The target is the hemerythrin HHE cation binding domain protein from Cyanophyceae.

Target sequence: MAKVKNILDLIEEDHRKVEKLLQEIEKTKDPQKSQEIFKEIYKELNLHAQAEELVFYPAMQEYEETKQYIEEAEQEHISAEIILEQLTSISAEDSEFSTKIQDLKQQVKHHVEEEEKEIFAAVRQYIDEQELEQMGKKFQATKLRLAPNIEVAMA

Starting binder sequence: MRIIRFFKFLIKFFKFLLRKIRRFLDFLYYLEDRFERHRGFSEIIAFFEKIYYFAQDIYIYLRKQLRRAIRKYFQKYRKKKKKKKR

Every structure and binding outcome here is a prediction from modeled complexes, not a measurement.

## Trial 1: R23N

Arg23, in the binder's first helix, forms a salt bridge with target Glu62. R23N is predicted to make no real difference to complex formation. Asn23 only grazes Glu62, while binder Arg71 gains a hydrogen bond to target Thr88, so the bridge appears dispensable. The starting design remains the template, the best design so far and the one each trial builds on.

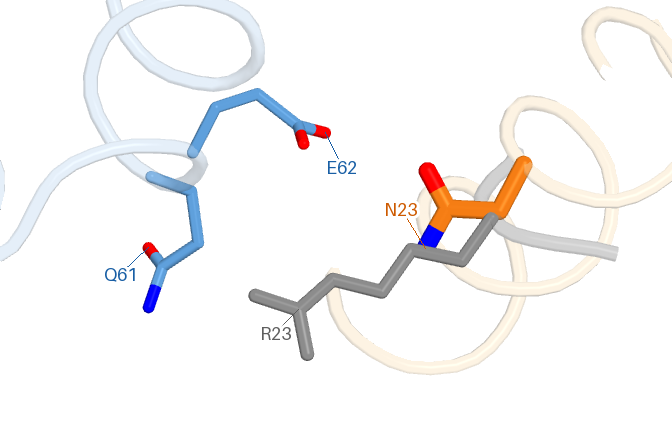
R23N near target Gln61 and Glu62, with the old side chain in gray, the new one in orange and target residues in blue. The close-ups each come from a single predicted structure, whose polar contacts are dashed; a bond that most other predictions lack is treated as absent in the text.

## Trial 2: D26N

Asp26, also in the first helix, holds its negative charge close to target Glu62. Benchmarked against the template, the D26N variant ranks higher for predicted binding and becomes the new template.

Asn26 makes only slight contact with Glu62. Replacing a carboxylate with an amide of similar size probably helps by removing repulsion. Elsewhere, binder Arg22 is no longer close to the positive target Lys138, and the backbone of binder Tyr53 gains a hydrogen bond to target Arg145.

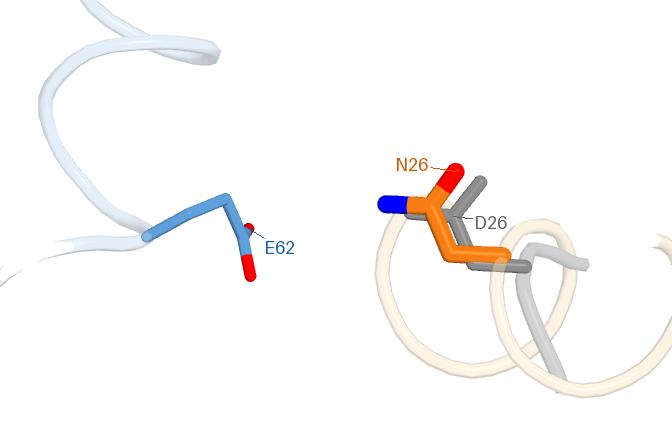
D26N beside target Glu62.

## Trial 3: R22K, Y53M and L66A

In the template's first helix, Arg22 rests against target Pro58, hydrogen bonds to its backbone and forms a salt bridge with Glu62. In the second helix, Tyr53 makes its backbone bond to target Arg145, and Leu66 brushes target Ile78 and Glu81. Introduced together, R22K, Y53M and L66A produce a predicted loss in binding and are dropped.

Lys22 gives up the arginine's contacts and sits near target Lys138, a like charge. Met53 keeps the backbone bond and leans on Arg145, while Ala66 only grazes Glu81. Position 22 shows the most visible damage, but the three effects cannot be separated.

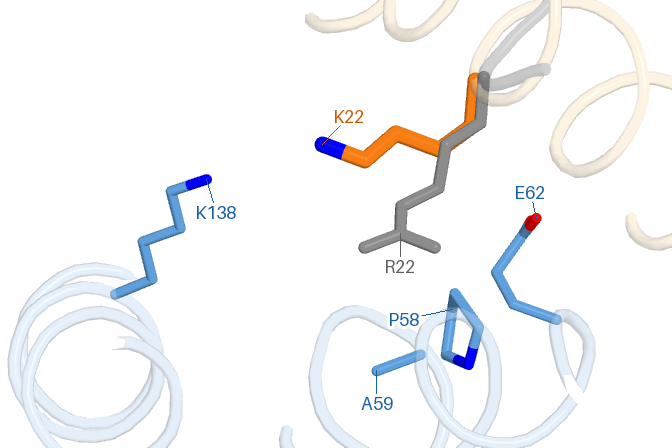
R22K with target Pro58, Ala59, Glu62 and Lys138.

## Trial 4: Q75Y

Gln75, in the binder's second helix, makes marginal contact with target Ser89. The way I read the prediction, Q75Y is a non-event for binding. Tyr75 finds no lasting partner on the target, suggesting that an aromatic ring has little to engage here. The template keeps Gln75.

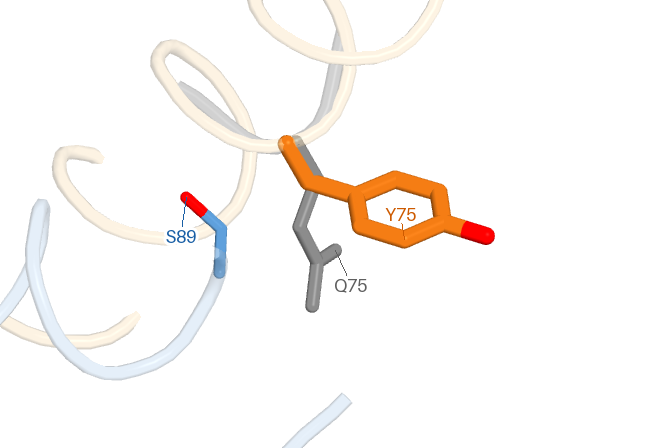
Q75Y near target Ser89.

## Trial 5: R23N

R23N is now tried with Asn26 present, where binder Arg23 lies near the like charge of target Lys67. In terms of modeled binding, the mutation leaves the binder on par with the template, which is retained. Asn23 has no consistent target contact, and binder Asn26 picks up a hydrogen bond to Glu62. Neither that bond nor relief from Lys67 seems to count for much.

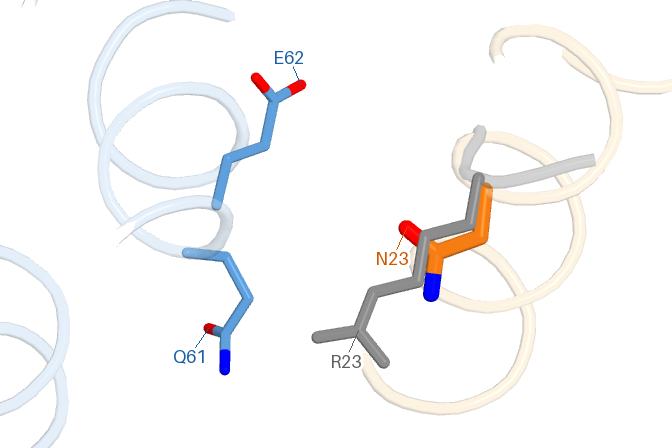
R23N near target Gln61 and Glu62.

## Trial 6: K8M

Lys8, early in the binder's first helix, just reaches target Ile78. In summary, K8M is predicted to be a neutral change, and it is not kept.

Met8 is equally distant from Ile78, probably too far for its hydrophobicity to matter. Other contacts shuffle without net effect: binder Lys15 gains a salt bridge to target Glu53, Arg22 no longer presses on target Pro58, and Tyr53 trades its backbone bond to target Arg145 for packing.

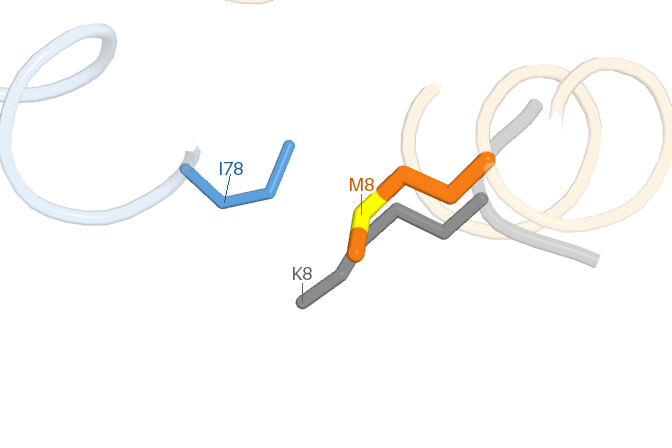
K8M near target Ile78.

## Trial 7: R22L

Binder Arg22 engages target Pro58 through packing and a backbone hydrogen bond, and Glu62 through a salt bridge. The predicted consequence of R22L for complex formation is a loss, so Arg22 stays.

Leu22 only skims Pro58 and can make neither polar interaction. The backbone bond from binder Tyr53 also goes, but K8M loses that without penalty. The likelier cause is the missing guanidinium group, which can serve a backbone carbonyl and a carboxylate at once. This would also fit the lysine of trial 3, which holds neither partner despite its charge.

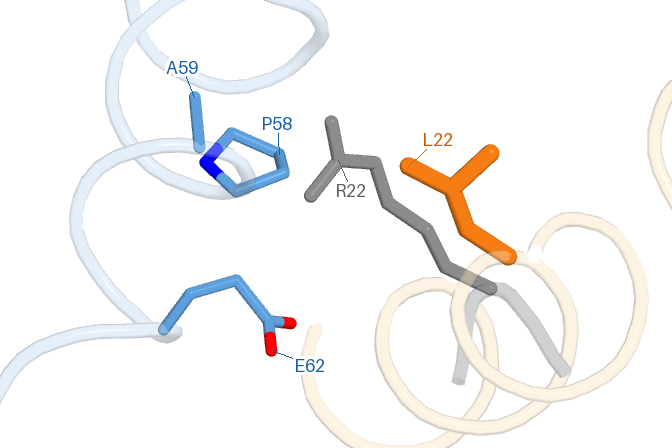
R22L with target Pro58, Ala59 and Glu62.

## Trial 8: N26Q

Binder Asn26 lightly contacts target Glu62. Benchmarked against the template, the N26Q variant ranks about equally for predicted binding and is not adopted. The longer Gln26 reaches Glu62 with a hydrogen bond, to no evident benefit. That supports the idea that the gain from D26N comes from shedding the negative charge, with either amide acceptable.

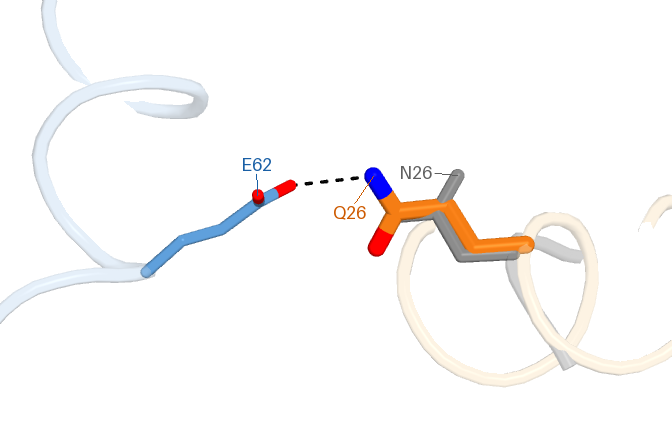
N26Q beside target Glu62.

## Trial 9: K81G

Lys81, near the end of the binder's second helix, forms a salt bridge with target Glu96. Introduced into the template, K81G produces no net change in predicted binding. Gly81 has no regular contact with the target. A bridge at the rim of the interface is probably worth little, especially as binder Arg78 also pairs with Glu96. The template is unchanged.

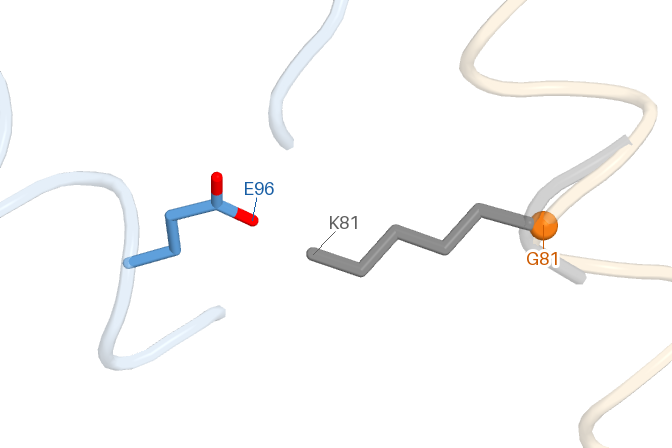
K81G near target Glu96.

## Trial 10: Q56Y, R78A and K81N

All three mutations fall in the binder's second helix. Gln56 lies against target Leu54 and hydrogen bonds to Arg145. Arg78 rests on target Ile90 and forms salt bridges with Asp94 and Glu96, and Lys81 also pairs with Glu96. As I see it, the combination is a large loss for predicted binding, and it is discarded.

Tyr56 contacts Leu54, Arg145 and Leu146 but lacks the hydrogen bond, and binder Ile60 loses its contact with Leu54. Ala78 and Asn81 both let go of the target. Since Lys81 alone appears expendable, suspicion falls on crowding by the tyrosine, on the loss of Arg78, or on leaving Glu96 without either partner. This trial cannot distinguish them.

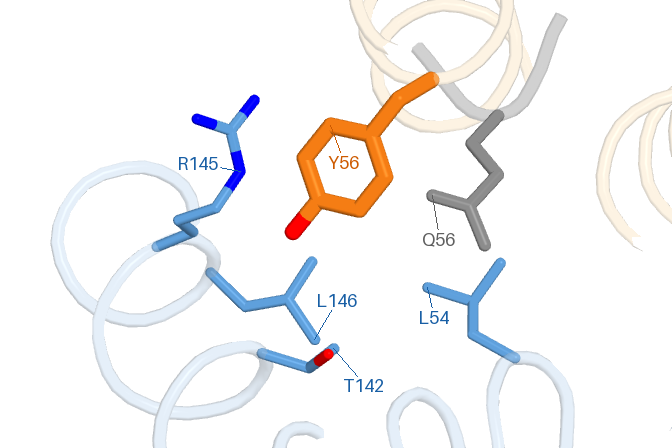
Q56Y among target Leu54, Thr142, Arg145 and Leu146.

## Trial 11: N26H, Y59K and R63V

Binder Asn26 sits at the edge of target Glu62. In the middle of the second helix, Tyr59 hydrogen bonds to target Glu53 and lies across it and Leu54. One turn along, Arg63 rests against target Gln50 and forms salt bridges with Glu53 and Glu81. In terms of predicted binding, N26H, Y59K and R63V together make the binder far inferior to the template, which stands.

The variant cannot be placed reliably on the target, so there are no new contacts to read. Removing both the aromatic ring and the arginine that meet Glu53 plausibly dismantles a central anchor, though no single mutation can be blamed.

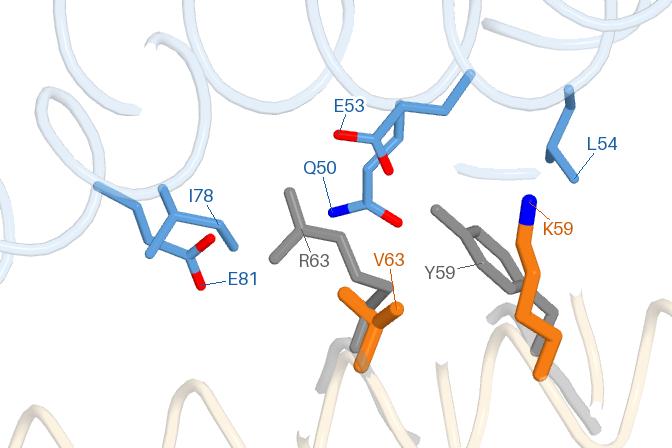
R63V and Y59K laid onto the template's pose, with target Gln50, Glu53, Leu54, Ile78 and Glu81.

## Trial 12: R19H, R23K and Y53K

In the binder's first helix, Arg19 leans on target Gln61 and Arg23 is near target Lys67. In the second, Tyr53 bonds to target Arg145 through its backbone. The summary for R19H, R23K and Y53K is a predicted improvement, and all three enter the template.

His19 keeps the contact with Gln61, while Lys23 has no persistent partner, ending the approach to Lys67. Lys53 retains the backbone bond and adds packing against Arg145, despite their shared positive charge. Binder Asn26 gains a hydrogen bond to Glu62. The contacts do not clearly explain the gain: the changes around Lys67 and Glu62 also occur in trial 5 without benefit. The credit belongs to the set.

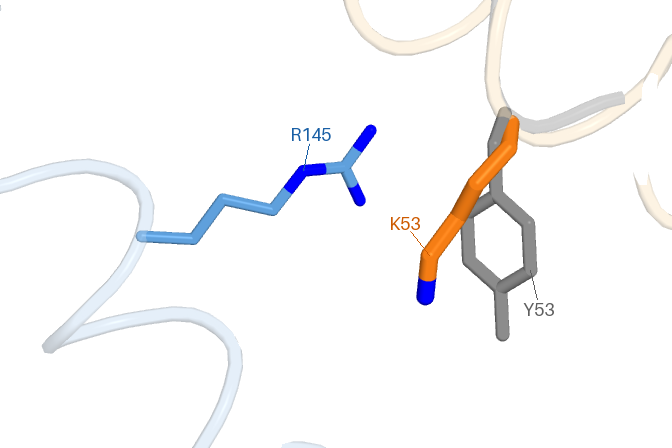
Y53K beside target Arg145.

## Trial 13: R86Q

Arg86, the binder's last residue, lies in a loop with no stable hold on the target. For complex formation, R86Q is predicted to make no appreciable difference, and it is not kept. Gln86 is just as detached. The bond between binder Asn26 and target Glu62 disappears, again suggesting that it contributes little.

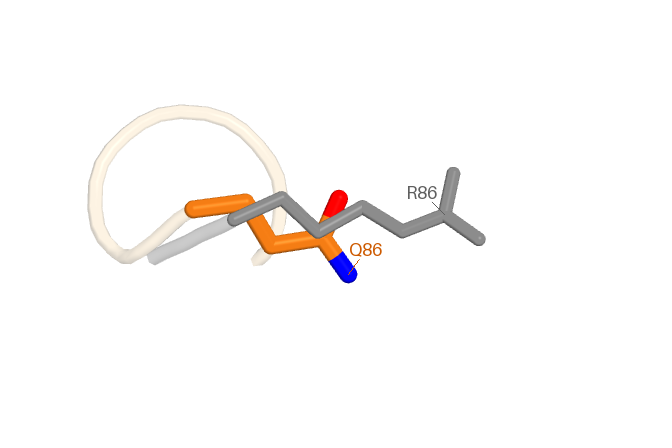
R86Q, with no target residue close enough to be drawn.

## Trial 14: R63Q

Binder Arg63 lies against target Gln50 and bridges the carboxylates of Glu53 and Glu81. Benchmarked against the template, the R63Q variant ranks far lower for predicted binding, so Arg63 stays.

Gln63 retains only faint contact with all three partners. The interface loosens on either side too, as binder Tyr59 loses its packing with Glu53 and Ile70 its packing with target Ile82. A shorter, neutral side chain apparently cannot replace a positive charge between two acids. The loss of Arg63 could therefore account for much of the result in trial 11.

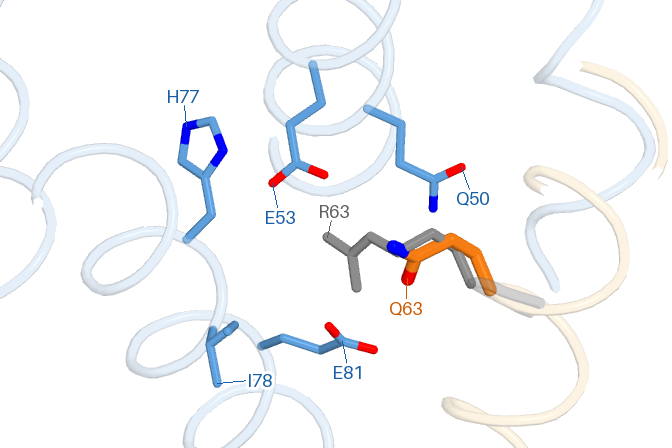
R63Q among target Gln50, Glu53, His77, Ile78 and Glu81.

## Trial 15: K23N

Lys23, in the template's first helix, has no sustained contact with the target. Introducing K23N produces no net change in modeled binding, and the template keeps its lysine. Asn23 is also unengaged. Asparagine now matches both arginine and lysine here, making R23K an unlikely source of the gain in trial 12.

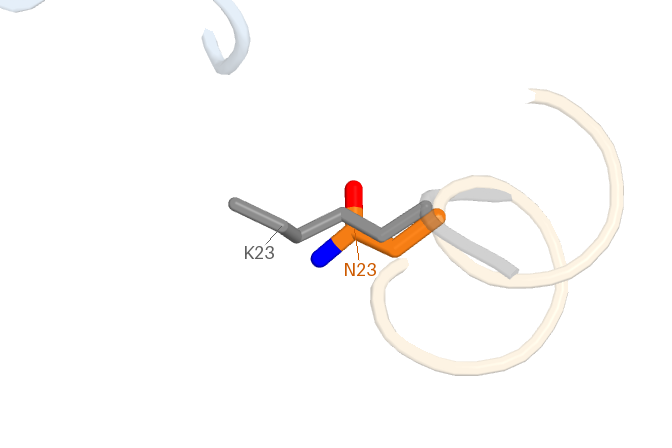
K23N, with no target residue within drawing range.

## Trial 16: L66N

Leu66, in the binder's second helix, only brushes target Ile78 and Glu81. By my reading of the prediction, L66N is a large loss for binding, and it is set aside.

Asn66 no longer meets the target reliably, and packing is lost at scattered sites: binder Lys15 with target Glu74, Tyr59 with Glu53, and Ile70 with Ile82. The leucine's direct contacts seem too light to explain so much. Its hydrophobic bulk may support the binder's own helices or seat its neighbors, and asparagine also favors helices less. Lost bulk could likewise contribute to the result with L66A in trial 3.

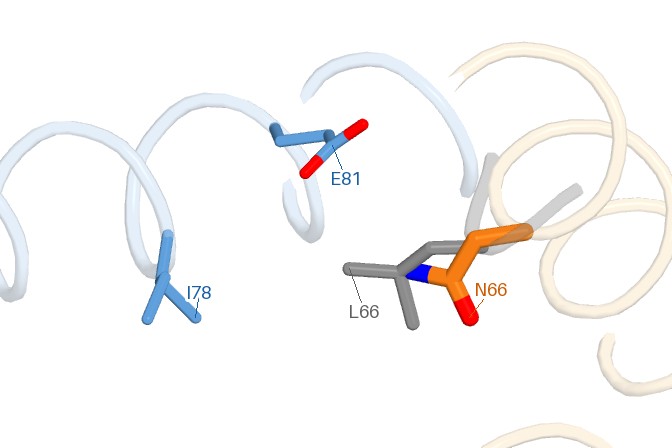
L66N near target Ile78 and Glu81.

## Trial 17: K20P, R22F and R86Q

Binder Lys20, in the first helix, and the terminal Arg86 have no dependable target contacts. Arg22 holds target Pro58 and Glu62. In terms of predicted binding, K20P, R22F and R86Q make the binder inferior to the template and are not carried forward.

Phe22 settles against Pro58 and Ala59 but supplies neither the backbone hydrogen bond nor the salt bridge. Pro20 and Gln86 remain unengaged. R86Q is neutral alone, so the likely causes are the missing arginine at 22, a proline distorting the helix, or both.

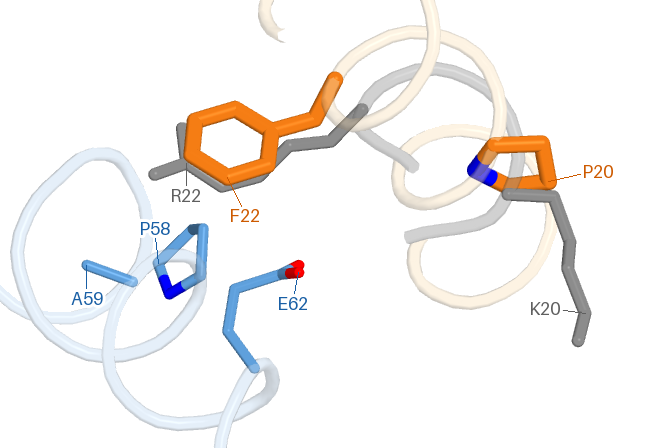
R22F and K20P, with target Pro58, Ala59 and Glu62.

## The best design

The best design is the template from trial 12, carrying R19H, R23K, D26N and Y53K. It is predicted to bind better than the starting design, and its interface is modeled with confidence.

Final binder sequence: MRIIRFFKFLIKFFKFLLHKIRKFLNFLYYLEDRFERHRGFSEIIAFFEKIYKFAQDIYIYLRKQLRRAIRKYFQKYRKKKKKKKR

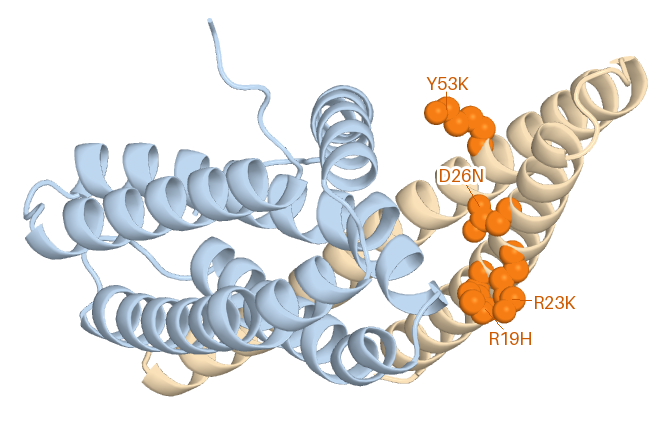
The whole final complex, with the target in pale blue, the binder in pale orange and side chains that differ from the start as orange spheres.

## What this target wants

The predictions favor a binder that meets this acidic surface with well-placed arginines. The strongest evidence is for binder Arg63, between target Glu53 and Glu81, followed by Arg22, which joins the Pro58 backbone to Glu62. Position 26 does better with a neutral amide than with an acid facing Glu62. Position 66 appears to need a bulky hydrophobic side chain, although it scarcely reaches the target. His19 and Lys53 are worth keeping as part of the favorable set, with their separate contributions unknown.

The second helix carries most of the remaining interface. Binder Gln56, Tyr59 and Ile60 cover target Leu54, while Ile70 and Phe74 give hydrophobic cover to Ile82. Charged pairs link binder Asp57 to target Arg145, Lys64 and Arg68 to Glu151, Arg71 to Glu85, and Arg78 to Asp94 and Glu96. These residues are either untested or changed only in unfavorable combinations, so keeping them is prudent.

Binder positions 8, 23, 75, 81 and 86 tolerate the single mutations tried but gain nothing from them. The predictions argue against neutralizing Arg63, trading Arg22 for a hydrophobic residue, putting a small polar residue at 66, or restoring a negative charge at 26.